Tuning a minibinder against the copper chaperone PCu(A)C

The binder covers a methionine-rich surface of PCu(A)C, a copper chaperone from Shewanellaceae, where strands are bordered by proline-bearing loops. The binder itself is a helical protein of 83 residues. All structures and effects here come from comparing computed models, and none was measured.

Target sequence: MRMISTIFVALVSVFSSSTFATDVKIDDAWIRAMPPTSRVVPIYLTMENTGSKTVSLTAISSPRGYVEIHQTLMKDGMMRMQQVDKVDISAGGKSKLEPAGFHGMLMNFTDGVPAKGESVPLTLTLSNGDKVSITATVKMSADTEDHSHHH

Starting binder: DVKEKVRRAFEALKEALKKVKDSSGEEFLKLVEESGLDPSHFEDESEKDMKESFQKKLAVLYTLAEGNPEVQRAFEIAFKALQ

Structure prediction before any mutation:
């Protein structure tokens, strides 16, 4: 009796389960609308970790271009921007990509600058190997209607 | 006077962006207008809140200037004037 086939099937099942069972929920994903001559556009979103272990956002990808994770730091009126390798999401906590904080930066556009009103696909890669697929809406600012949740 | 510093920093930013020699100066002037950075939009706030509101918006716009050193220098002039 050969055990090789069982190992292969288990491998496929584990991969599928990881995609389905992530503990990180994404909310309020949007891209700041920018002029068509822009070199970069920022990505904003909220991440909630419902799990018992800290995980980190380590990458964002999109078919619309290349994404880096950046942080804008402000200390006593002094501004600094730097690329970061990750954004930690504490167990049971929330982390934000938000204006003047951590941001995704979409660049090297494959189909020009995303236009106001478009939906842009994003894939978030987490430190535990999980991937989360979402869309971000291109708009001028955080929508007050989204925050108030009139529904 | 904190509110006067904020107004001076805003005007310094606009003057510096006008001196940027390529079209990105004008593009960022439009972004500044669209962002609501003009201090007239929050004159009713306290001195602390007005400065914080201005700095937050300024930081967002500065982030958008990545890869453009002339525009970045314009924002640095505004941050310096705010000190």

Each mutant is built on the current lead, the best design so far, and compared with it. Residues are the binder's unless assigned to the target.

What does S35D+K56M+V60L do, when V60 in helix 3 rests on target P99 and the other two have no steady partner? It is predicted to impair binding severely. No reliable pose emerges, so contacts cannot reveal the cause.

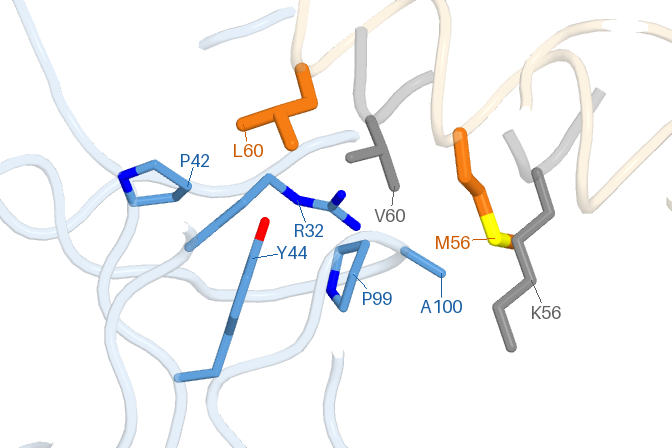
V60L and K56M near target Y44, P99 and A100, with old side chains gray, new ones orange and target residues blue. Here and below, any dashes link polar atoms that lie close in one sampled model; only those that persist from model to model count as bonds in the text.

What about E76Q+F79M in helix 4, where only F79 touches the target, at its M79? Predicted binding improves, making this the current lead. Q76 packs against target M78 and M79 and hydrogen-bonds to the latter's backbone, while binder M79 meets target M74 and M79. A neutral amide and a flexible chain plausibly suit this greasy strand region.

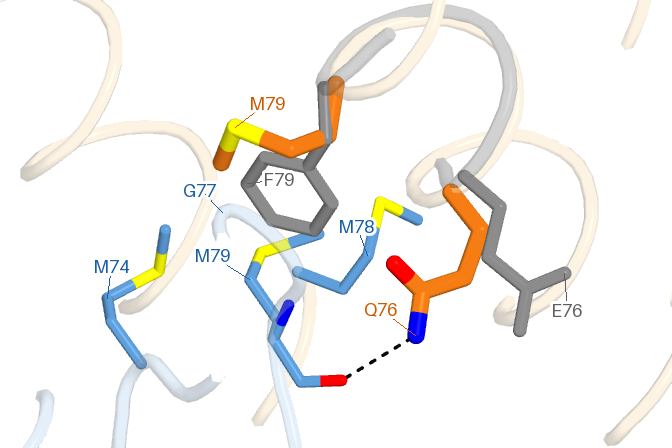
F79M and E76Q beside target M74, M78 and M79.

How does L31E+T63Y+K80Y fare, given that L31 grazes target R32 and M34, T63 hydrogen-bonds to target T72, and K80 lies on target M78? Modelled binding falls sharply, leaving no dependable pose to interpret.

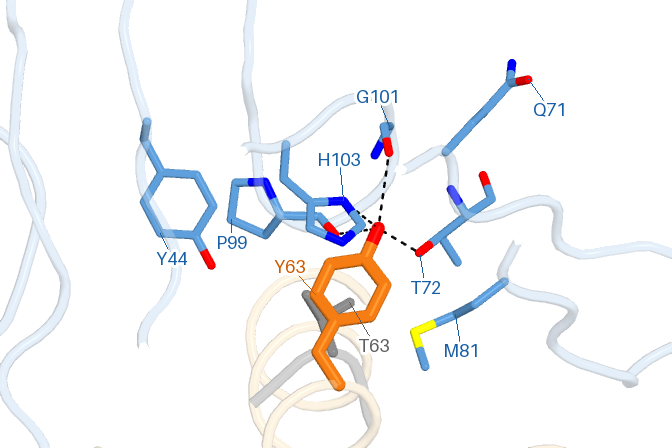
T63Y among target Y44, T72, M81 and H103.

Y62 covers target M79 through M81, L64 meets target R32, M34 and P42, and Q76 holds target M78 and M79, so what follows from Y62I+L64K+Q76M? A large loss of binding is predicted, with no credible pose. Placing lysine's charge against nonpolar residues is one possible cause.

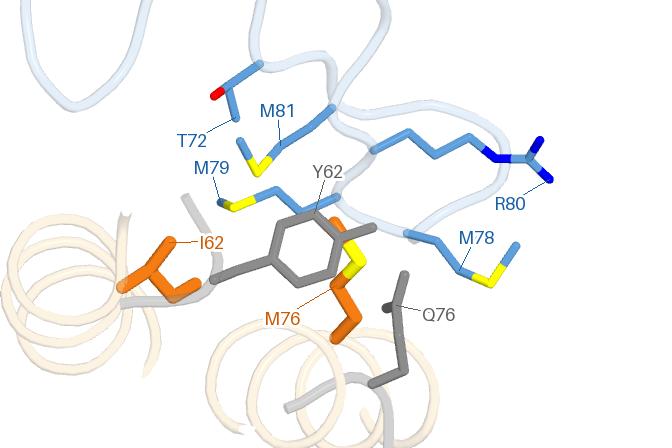
Q76M and Y62I near target M78, M79 and M81.

And D22V+K56E+L64H, where D22 is free, K56 skims target A100 and L64 sits against target M34 and P42? This too is predicted to impair binding greatly, and the pose is uncertain. Position 64 may dislike large polar groups, though neither mutant isolates it.

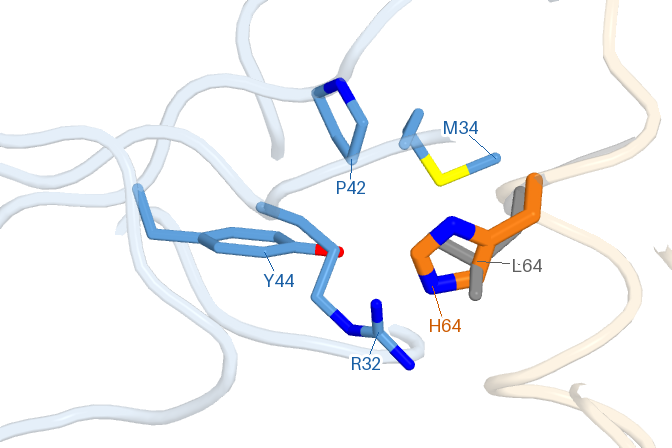
L64H, laid onto the earlier pose, near target R32, M34 and P42.

What comes of E66D+Q76S+K80R, with loop residue E66 hydrogen-bonded to target H70 and the other two on target M78? Binding is expected to weaken. D66 bonds to target H70 and H103, but S76 and R80 let go of the strand, which probably outweighs that gain.

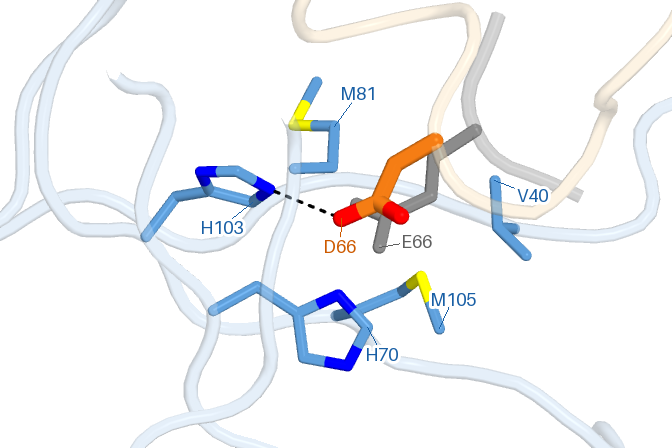
E66D beside target H70, M81 and H103.

How about V60T+N68E+Q76F, where V60 touches target P99 and A100, N68 brushes target R39, and Q76 bonds to the target backbone? The mutant is predicted to impair binding. T60 keeps only target P99 and F76 only target M78. A phenyl ring cannot replace the amide's hydrogen bond, which may contribute.

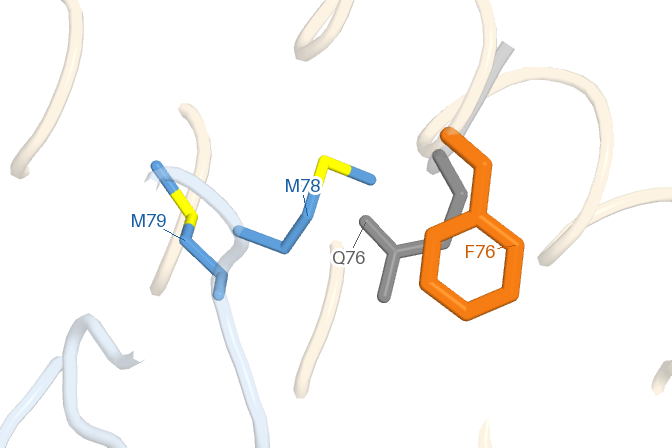
Q76F against target M78 and M79.

What does D22E+T63Y+E66S bring, with D22 free and T63 and E66 bonded to target T72 and H70? Predicted binding is essentially unchanged, so the current lead stays. In a shifted pose, Y63 takes over the bond to target H70, Y62 loses its contacts, and helix 2 gains some at target P36 and T37. Gains and losses appear to cancel.

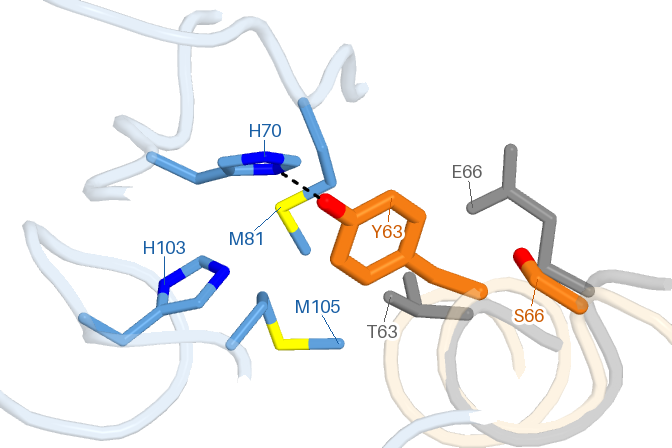
T63Y and E66S near target H70, M81, H103 and M105, with the old binder laid onto the new pose.

What happens with E27M+L31Y+G67Q, when E27 in helix 2 hydrogen-bonds to target T37, L31 grazes target M34, and the G67 backbone bonds to target R39? Computed binding declines. Y31 settles on target M34 and P35, but both hydrogen bonds vanish, and the added packing apparently does not compensate.

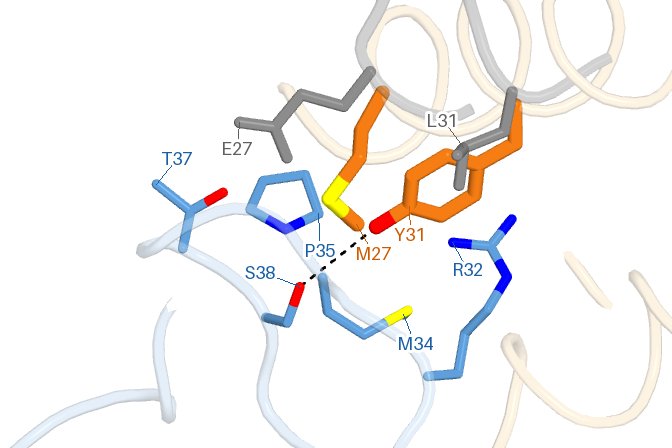
E27M and L31Y along target M34, P35 and T37.

What does F10Y+Q76E+M79F do, changing noncontacting F10 and reverting the pair on target M74, M78 and M79? It is predicted to impair binding. E76 loses its hold and F79 reaches only target M79, supporting the value of the glutamine and methionine together.

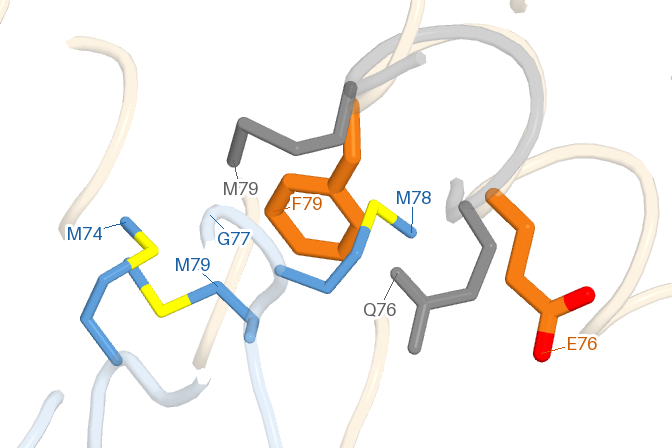
M79F and Q76E near target M74, M78 and M79.

E11 has no steady partner, while T63 bonds to target T72 and touches target M81 and H103, so how does E11K+T63A fare? Predicted binding drops. A63 retains only target M81, suggesting that threonine's contacts are useful in this pose.

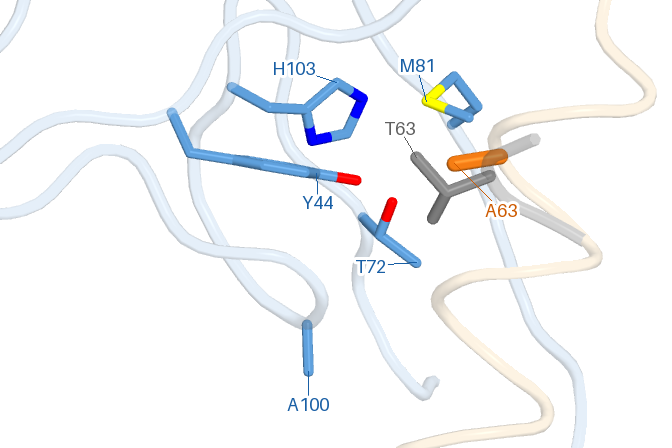
T63A beside target T72, M81 and H103.

What about L31E+F75H, with L31 just reaching target R32 and M34, and F75 just reaching target M79? The pair is predicted to impair binding. E31 gains a salt bridge to target R32 and H75 remains marginal, so the contacts do not explain the loss.

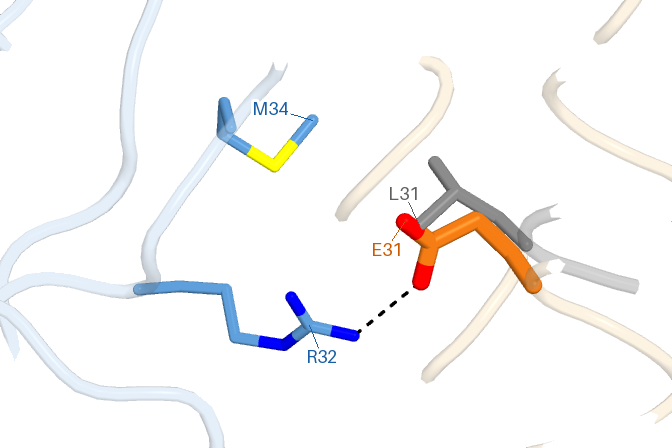
L31E near target R32 and M34.

What follows from T63N+E66S+A78V, where T63 and E66 hydrogen-bond to target T72 and H70 and A78 has no steady partner? Expected binding stays about level, and the current lead stands. The pose shifts, losing those bonds and the one from Q76, while S24 and E27 gain contacts with target T37 and F28 with target M34. Helix 2 seems to make up the difference.

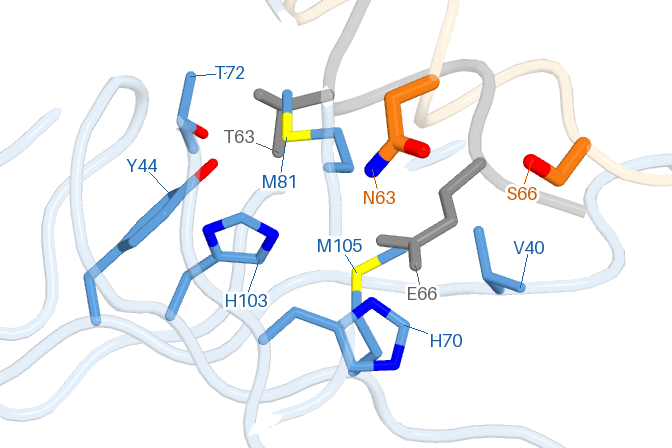
T63N and E66S near target V40, H70, T72 and M81.

And V60F+E66S+M79L, when V60 lies on target P99 and A100, E66 bonds to target H70, and binder M79 meets target M74 and M79? Modelled binding weakens. F60 adds target R32 and Y44, and L79 adds target M78, but the bond to target H70 goes and K80 leaves target M78. No single cause stands out.

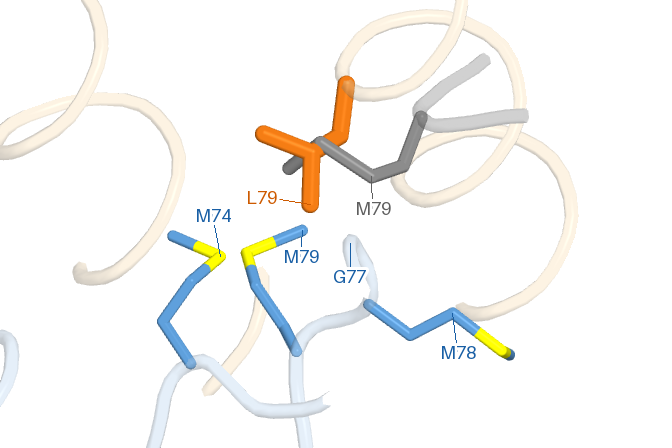
M79L beside target M74, M78 and M79.

What does S23Q+E27M do, with S23 free and E27 touching target P35 and bonded to target T37? Predicted binding hardly moves, and the mutant is not kept. M27 retains target P35 without the hydrogen bond, so that bond seems dispensable here.

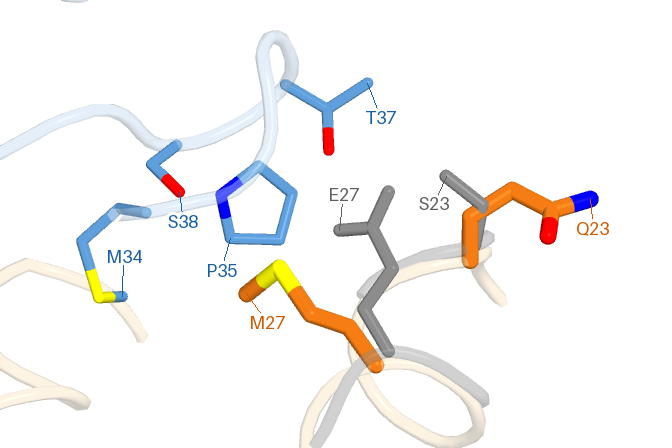
E27M and S23Q near target P35 and T37.

How does Y62F+T63A+L64G fare in helix 3, where Y62 covers target M79 through M81, T63 bonds to target T72, and L64 meets target R32, M34 and P42? It is predicted to improve binding and becomes the current lead. The pose shifts: F62 keeps target M79 and M81, A63 touches target H103, and G64 makes only glancing contact. F28 and L31 now pack against target M34. Smaller side chains may let helix 2 settle closer, which could explain why A63 is tolerated this time.

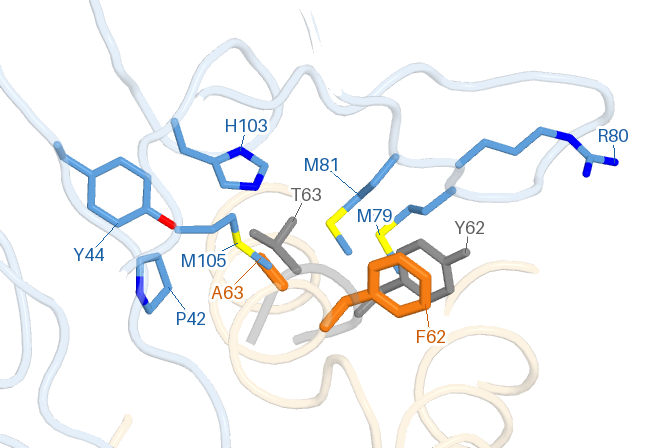
T63A and Y62F near target M79, M81 and H103.

What about E27S+F28W+K56L, given that E27 holds target P35 and T37, F28 rests on target M34, and K56 on target P99? Computed binding drops steeply, with no trustworthy pose. Tryptophan might crowd the loop, but its effect is not isolated.

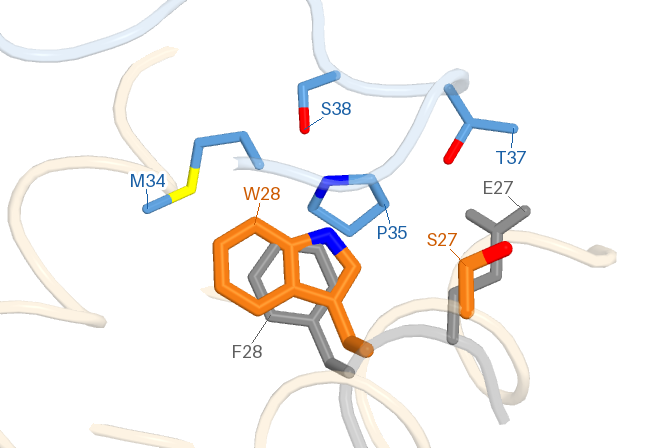
E27S and F28W along target M34, P35 and T37.

What comes of D1S+E27D+N68L, where only E27 has steady contacts, with target P35 and T37? Binding is predicted to improve, and all three substitutions carry forward. D27 keeps those contacts, including the hydrogen bond, while L68 skims target T37 through R39. S24 gains target T37, and F28 moves from target M34 to P35. The shorter acid may help the helix fit this loop.

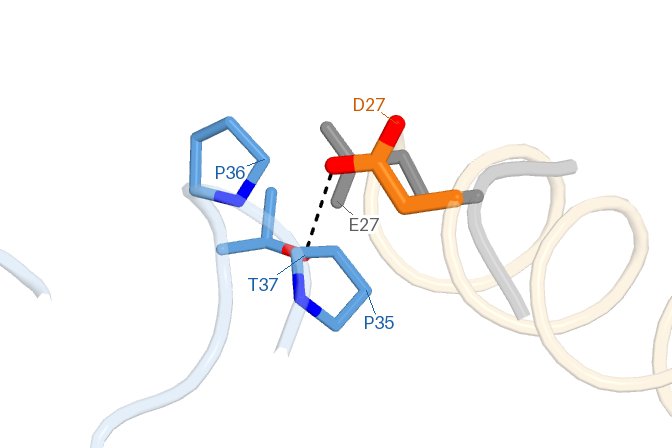
E27D beside target P35, P36 and T37.

And S24A+H41D+F54M, where S24 touches target T37 and the others have no steady partner? Modelled binding improves, giving a new current lead. A24 stays on target T37, and D41 and M54 remain off the interface. F28 and L31 regain target M34, and L31 reaches target M140, perhaps through subtle repacking of the binder.

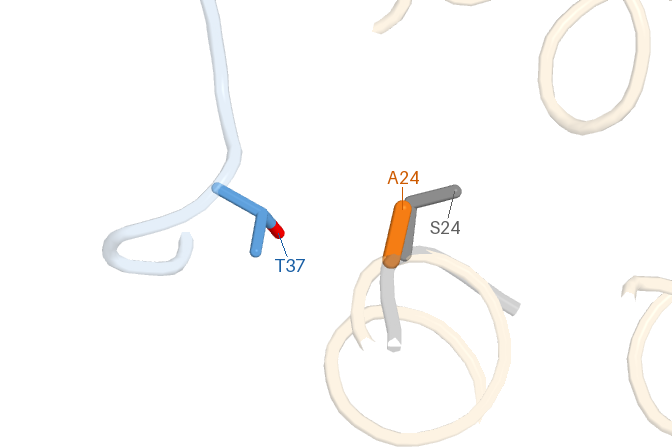
S24A beside target T37.

That mutant is the best design overall, with a confidently modelled interface and predicted binding far better than at the start.

Final binder: SVKEKVRRAFEALKEALKKVKDSAGEDFLKLVEESGLDPSDFEDESEKDMKESMQKKLAVLFAGAEGLPEVQRAFQIAMKALQ

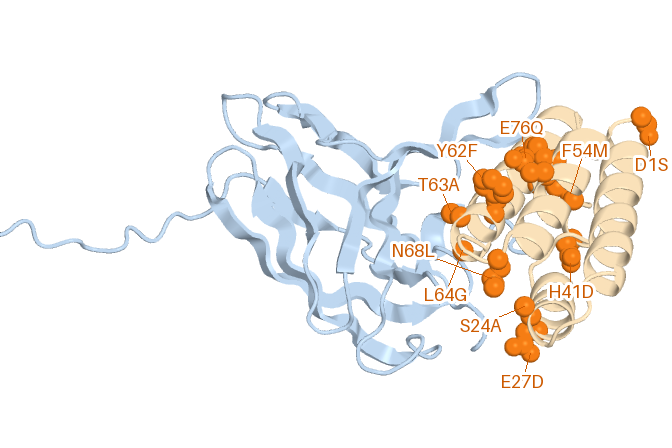
The final complex, with the target pale blue, the binder pale orange and side chains that differ from the start as orange spheres.

What, then, does this target want from a binder? The predictions favor nonpolar cover for its methionines: F62 on target M79 and M81, binder M79 on target M74 and M79, and F28 and L31 on target M34 and P35. V60 covers target Y44 and P99, while the long chains of E66 and K80 lie on target M81 and M78. They also favor glutamine at 76, bonded to the target backbone, and short residues at 24 and 27 beside target T37. Small residues at 63 and 64 are favored as a set with F62.

The predictions argue against replacing Q76, putting lysine or histidine at 64, placing glutamate at 31, or trimming 63 to alanine without the neighboring substitutions. Each of these warnings is inferred from mutants carrying several substitutions at once.